Interviewer: The target is a DUF5659 domain-containing protein from Bacillaceae: MIKEKYYFCYSTNLSEYLREEKGIEAICNAFHHKTKKRFWLFEKTDELKIALAEYTKNGNNLGLR

The starting design is an 86-residue minibinder: SDEANPIRAISRLVRRLRRGESSPSLRPFYREPELLIEFMKRAFADFPRAMRRLRRLAREVAREPDVAAKLRRVLDRSERILRDLQ

Computed backbone of the complex, before any changes:
């Protein structure tokens, strides 16, 4: 299934964390046609899954969303 | 307006991909034609009937052994499918 292998990220903060802090490249990015929000497309590698878990843990530890 | 015209939007994407313009790697789209459909669903206006036809196309080409041929067929036929609904 596509959702098992790929991640559509609509969070600018999370995307910056993934791309700039973790060095994980997005496949591409575009604007959503209805909401006009930018999204980034990532492959769900083990590296991405670990980074997502770390981001969630850090947010929970600081009480941030 | 031009912004709301899905035929022009998909034509621009096809043209960019064919030219190989600088962008993140598009290799996953070659390997997973259904990923391109899911991407187009988000980037272009939602046309439920066109999306059903595009999904059927992606399933048909999934049985083909050549990944590049799969992507070319999806891209070439997506513009036609969307145009047929205009």

How does it sit?

Designer: Every structure and binding effect here is computed, not measured. The binder's helix 2 rests on target Ile27 and Cys28, and its loop residue Glu32 forms a salt bridge with target Lys5. Helix 3 lays Leu35, Phe39 and Arg42 across the target's strands.

Interviewer: Briefly, how does mutating binder Ser25 to Leu and Glu32 to Val change binding?

Designer: It erodes predicted binding, so the start remains the incumbent, our best so far. Ser25 only grazes target Ile27, while Glu32 pairs with target Lys5. The mutant has no reliable pose. Losing the salt bridge may matter, but neither mutation is isolated.

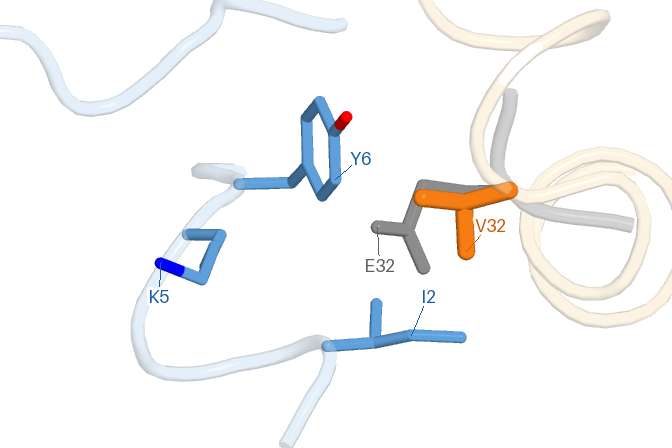
Binder Glu32 (gray) to Val (orange), with target Ile2, Lys5 and Tyr6 in blue. These views use one predicted model apiece and draw its polar contacts as dashes; a bond that most other predictions lack is treated as absent in the text.

Interviewer: How does Leu35 to Gln stack up against the incumbent?

Designer: Far behind it in predicted binding. Leu35 nestles among target Ile2, Tyr6, Phe8 and Leu41. The mutant cannot be placed confidently, probably because a polar amide suits that greasy patch poorly.

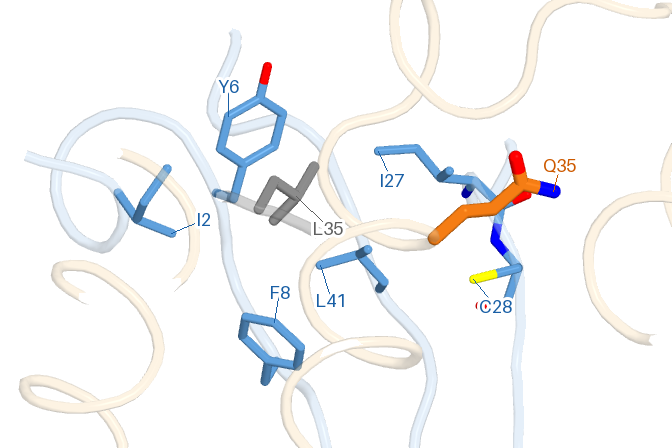
Leu35 to Gln, overlaid on the earlier pose, with target Ile2, Tyr6, Phe8 and Leu41.

Interviewer: I only have budget for mutants that improve binding. Does Arg42 to His qualify?

Designer: It qualifies; predicted binding rises sharply, making this the incumbent. Histidine keeps arginine's packing against target Phe8 and Phe39 and its hydrogen bond to Tyr10, but gives up target His32 and His33. A compact polar ring may fit those aromatics better.

The pose also shifts. Binder Pro6 reaches target Phe31, binder Arg31 forms a salt bridge with target Glu43, and binder Glu32 hydrogen-bonds to target Tyr6, although binder Phe29 and Leu35 lose some packing.

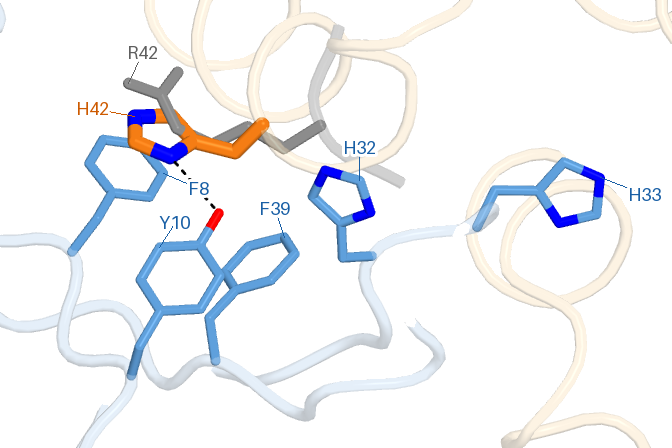
Arg42 to His, with target Phe8, Tyr10, His32, His33 and Phe39.

Interviewer: Does Ala45 to Arg hurt binding?

Designer: Yes, it is predicted to hurt. This loop alanine just brushes target His32, whereas arginine packs against and hydrogen-bonds to target Tyr10 and His32. The added contacts don't explain the decline.

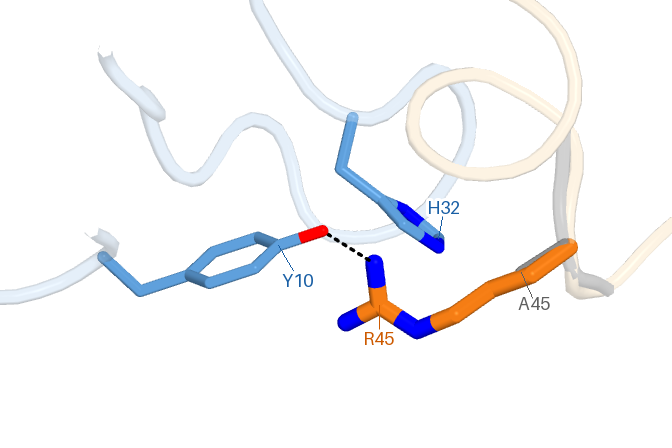
Ala45 to Arg, with target Tyr10 and His32.

Interviewer: If we swap His42 to Tyr and Phe44 to Tyr, does the binder hold on any differently?

Designer: Yes, it loses much of its predicted hold. In the incumbent, His42 hydrogen-bonds to target Tyr10 and Phe44 leans on target His33. No dependable pose emerges for the mutant. Tyrosine may be too long at 42, though either mutation could be responsible.

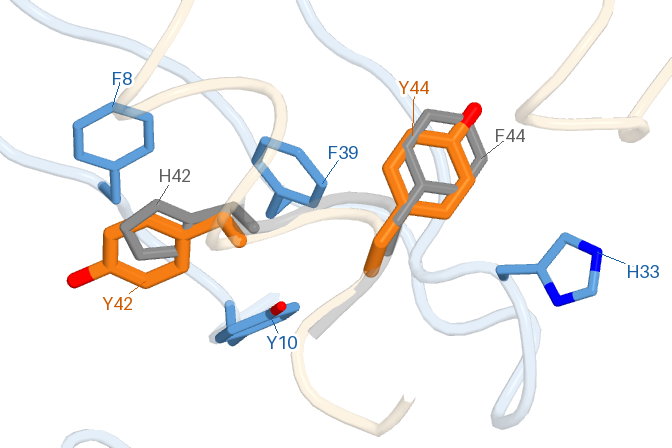
His42 to Tyr and Phe44 to Tyr, with target Phe8, Tyr10, His33 and Phe39.

Interviewer: Do binder Phe39 to Tyr and His42 to Ala improve or worsen binding?

Designer: They greatly worsen predicted binding, leaving the pose uncertain. Binder Phe39 lies against target Cys28, Ala30, Phe39 and Leu41, where a hydroxyl may be costly to bury. Alanine also removes the ring that bonds to target Tyr10. Both could contribute.

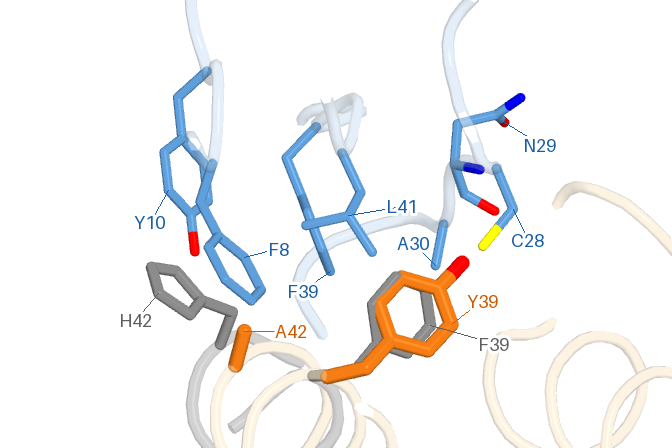
Binder Phe39 to Tyr and His42 to Ala, with target Phe8, Tyr10, Cys28 and Phe39.

Interviewer: What does Leu35 to Val do?

Designer: It severely erodes modelled binding. Leucine touches target Ile2, Tyr6 and Leu41, while valine keeps only Tyr6. Despite some new packing elsewhere, greasiness alone seems insufficient: this position apparently needs reach too.

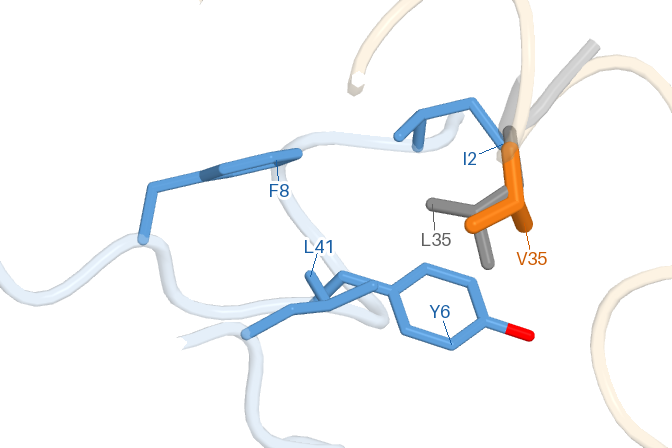
Leu35 to Val, with target Ile2, Tyr6, Phe8 and Leu41.

Interviewer: How does Ala4 to Met with Ala43 to Leu compare with the incumbent?

Designer: Far behind it, by prediction. Loop position 4 still touches target Phe31. In helix 3, position 43 still touches target Phe39 but loses its backbone hydrogen bond to target His33, and some packing elsewhere disappears. Leucine's bulk may push the backbones apart, though methionine's role is unresolved.

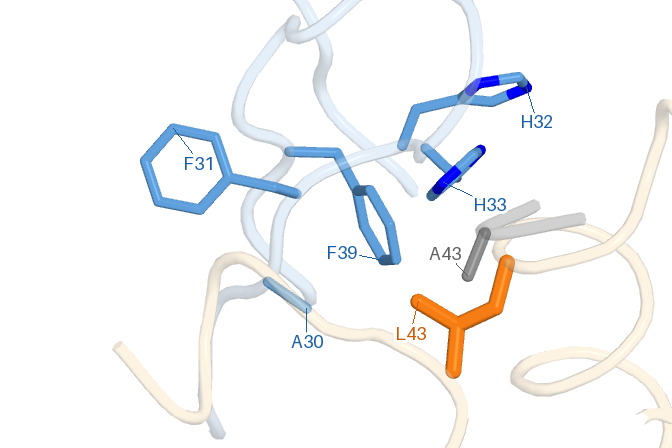
Ala43 to Leu, with target Phe31, His32, His33 and Phe39.

Interviewer: Does the mutant with binder Glu32 to Asp and Phe39 to Leu earn a place in my budget?

Designer: It does; predicted binding goes up, and both mutations carry forward. The shorter aspartate retains the salt bridge to target Lys5 and the hydrogen bond to target Tyr6. Leucine keeps target Cys28 and Phe39 while releasing Ala30 and Leu41. Smaller side chains of similar character may settle more easily, but neither gets separate credit.

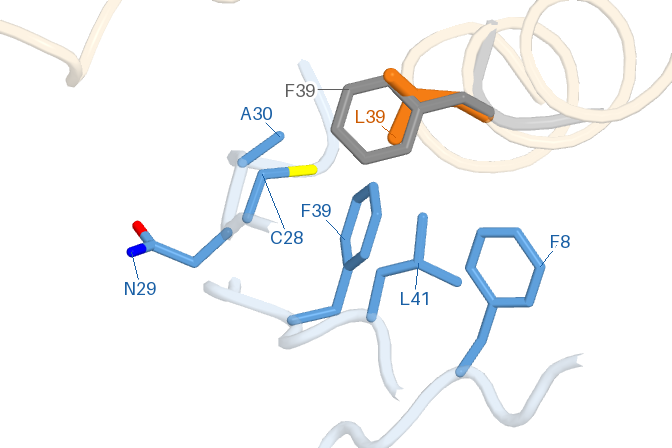
Binder Phe39 to Leu, with target Cys28, Ala30, Phe39 and Leu41.

Interviewer: Does Ala4 to Arg hurt binding?

Designer: No, it is predicted to help, and this becomes the incumbent. Like alanine, arginine touches target Phe31, and its long chain may cover that ring better. Yet it sits near the like charge of target Arg38, and some packing elsewhere is lost, so the contacts don't readily explain the gain.

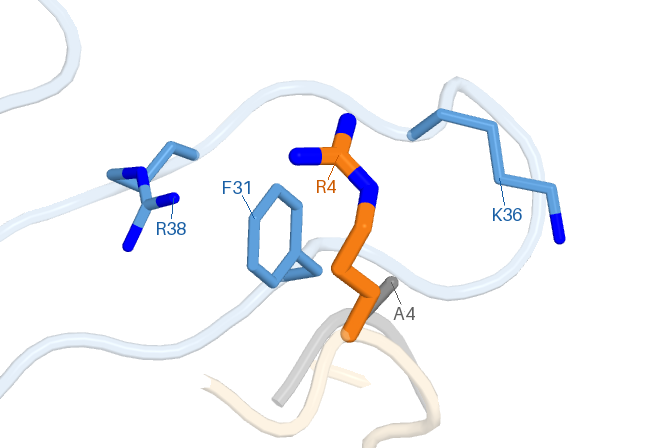
Ala4 to Arg, with target Phe31, Lys36 and Arg38.

Interviewer: With Ala50 to Val and Ser78 to Ala, does the binder hold on any differently?

Designer: Not really; the predicted hold is about the same, so the incumbent stays. These positions, in helices 4 and 5, make no lasting contact with the target before or after.

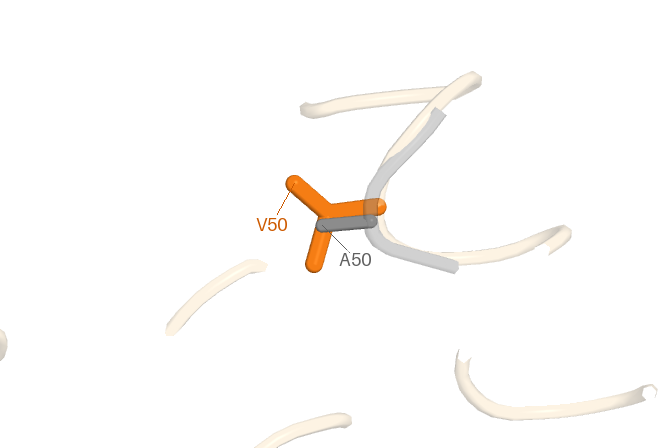
Ala50 to Val, with no target residue close enough to draw.

Interviewer: Does Ala50 to Val alone improve or worsen binding?

Designer: Neither; it looks neutral in the predictions and isn't kept. Neither side chain engages the target, which probably explains the indifference.

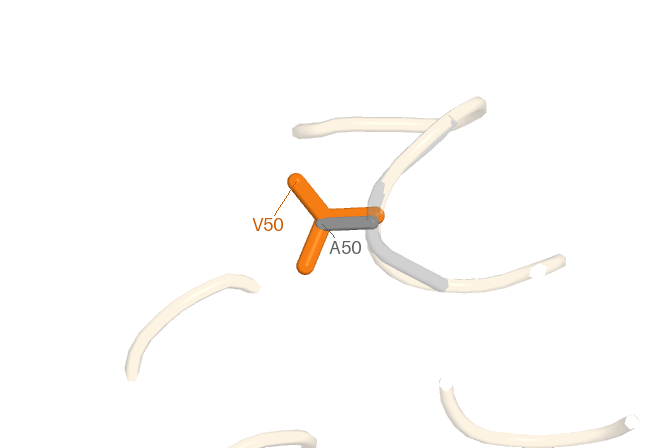
Ala50 to Val, without any target residue nearby.

Interviewer: How do Arg4 to Lys and Phe29 to Asn change binding?

Designer: They sharply erode predicted binding, and no trustworthy pose remains. Arg4 rests on target Phe31, and Phe29, in helix 2, on target Ile27. Lysine preserves the charge, whereas asparagine replaces a hydrophobic ring with a small amide. I suspect the latter, but cannot separate them.

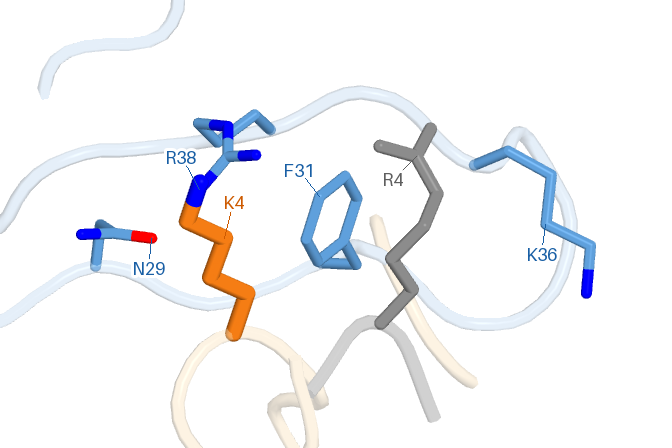
Arg4 to Lys, overlaid on the earlier pose, with target Phe31, Lys36 and Arg38.

Interviewer: Where does Pro28 to Ile stand against the incumbent?

Designer: Behind it in computed binding. Both side chains touch target Tyr6 and Ile27, but binder Arg31 loses a hydrogen bond to that tyrosine, and binder Leu35 loses target Ile2. Proline's rigid ring may help helix 2 position its neighbours.

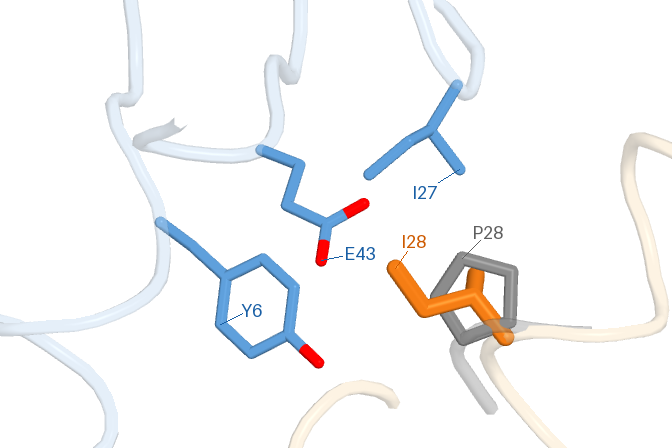
Pro28 to Ile, with target Tyr6, Ile27 and Glu43.

Interviewer: Does Leu39 to Ile qualify for my budget?

Designer: It doesn't; predicted binding goes down. The side chain trades target Phe39 for target Phe8 and Leu41. The two residues are equal in size, so branching nearer the backbone probably directs the bulk less favorably.

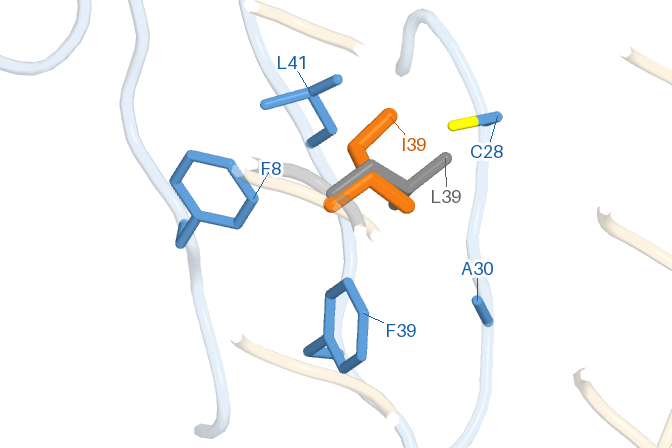
Leu39 to Ile, with target Phe8, Cys28, Phe39 and Leu41.

Interviewer: Do Glu3 to Tyr and Glu38 to Phe hurt binding?

Designer: Yes, badly, according to the predictions. In the opening loop, tyrosine settles on target Phe31, which Glu3 only skims. In helix 3, phenylalanine keeps target Ile2 and Phe8 and adds Lys3. That extra packing doesn't explain the loss, though removing two negative charges against a lysine-rich target might.

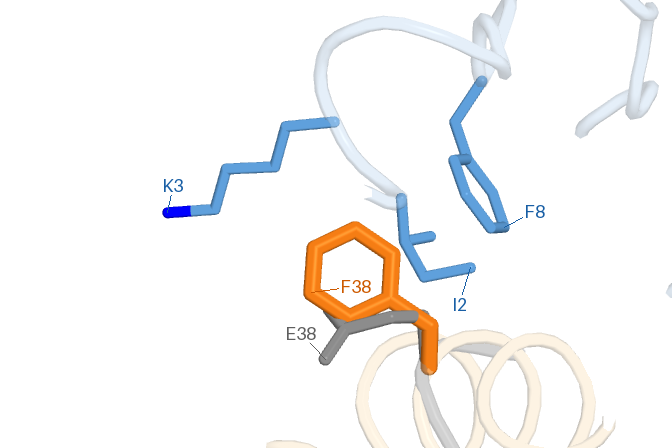
Glu38 to Phe, with target Ile2, Lys3 and Phe8.

Interviewer: If we swap Ala9 to Ile and Phe47 to His, does the hold change?

Designer: Yes, it is expected to hold on better, and both mutations join the incumbent. Ala9, in helix 1, has no stable contact, but isoleucine reaches target Phe31. Loop position 47 stays against target His33, while binder His42 regains packing with target Tyr10. The new hydrophobic contact is a plausible cause, but the gain belongs to the pair.

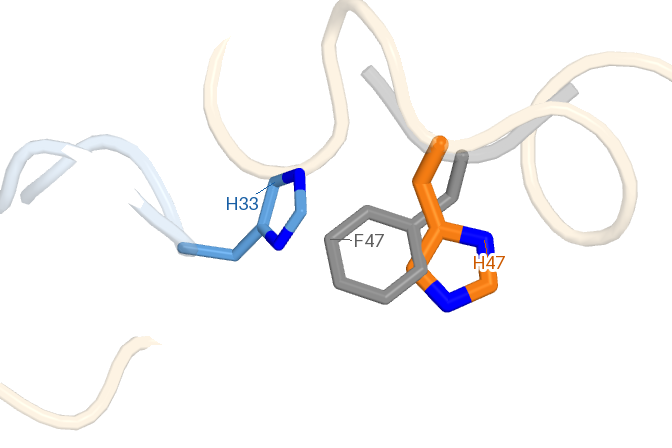
Phe47 to His, with target His33.

Interviewer: Can you tell me whether Glu34 to Ile with Leu35 to Phe improves or worsens binding?

Designer: It worsens predicted binding greatly. Both original helix 3 residues touch target Ile2, and Leu35 also meets target Tyr6 and Leu41. The mutant finds no convincing pose. Phenylalanine may overfill that space, though losing the glutamate could also matter.

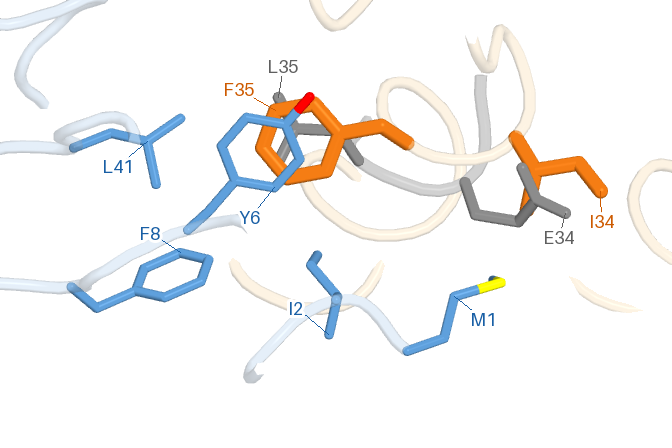
Leu35 to Phe and Glu34 to Ile, with target Ile2, Tyr6, Phe8 and Leu41.

Interviewer: Briefly, what do Phe29 to Glu and Phe44 to Asp do to binding?

Designer: They erode it heavily in the predictions, leaving the placement unresolved. The two rings cover target Ile27 and His33 respectively. Carboxylates probably sacrifice that packing and resist burial, though their individual costs are unknown.

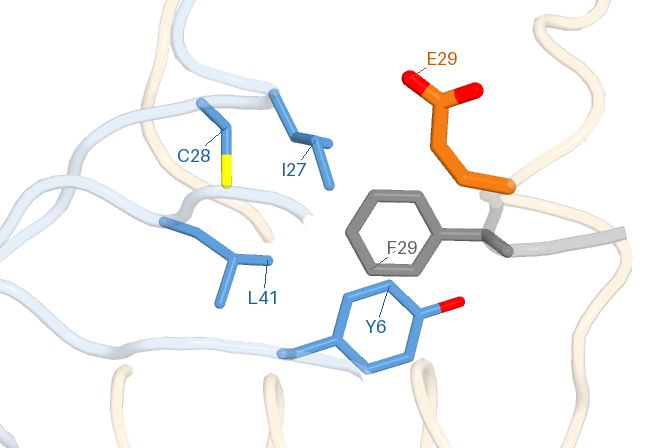
Phe29 to Glu, with target Tyr6, Ile27, Cys28 and Leu41.

Interviewer: Which design is best overall?

Designer: The one carrying Ala4 to Arg, Ala9 to Ile, Glu32 to Asp, Phe39 to Leu, Arg42 to His and Phe47 to His. Its interface is confidently modelled, and its predicted binding far exceeds the start's.

Its sequence is: SDERNPIRIISRLVRRLRRGESSPSLRPFYRDPELLIELMKHAFADHPRAMRRLRRLAREVAREPDVAAKLRRVLDRSERILRDLQ

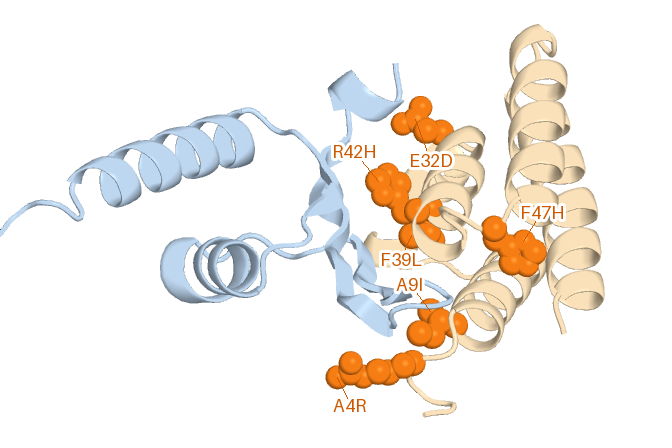
The final complex, with the target pale blue, the binder pale orange and the mutated side chains as orange spheres.

Interviewer: What does this target want from a binder?

Designer: The predictions favor a closely fitted helix 3: leucine at 35 against target Ile2, Tyr6 and Leu41, leucine at 39 against target Cys28 and Phe39, and histidine at 42 among the target's aromatics, hydrogen-bonded to its Tyr10.

Around that core, they favor binder Pro28 beside target Tyr6 and Ile27, and binder Arg4 on target Phe31. Paired mutations more tentatively support isoleucine at binder position 9 on that same ring, an acid at 32 for target Lys5, phenylalanine at 29 for target Ile27, and a small residue at 43 with rings at 44 and 47 around target His33.

They disfavor a polar or shorter side chain at binder position 35, isoleucine at 28 or 39, and arginine at 45. Judging from pairs, it also seems wise to avoid larger rings at 35 or 42, acids replacing the phenylalanines at 29 and 44, and aromatics replacing the glutamates at 3 and 38. Fit appears to matter more to predicted binding than extra contacts do.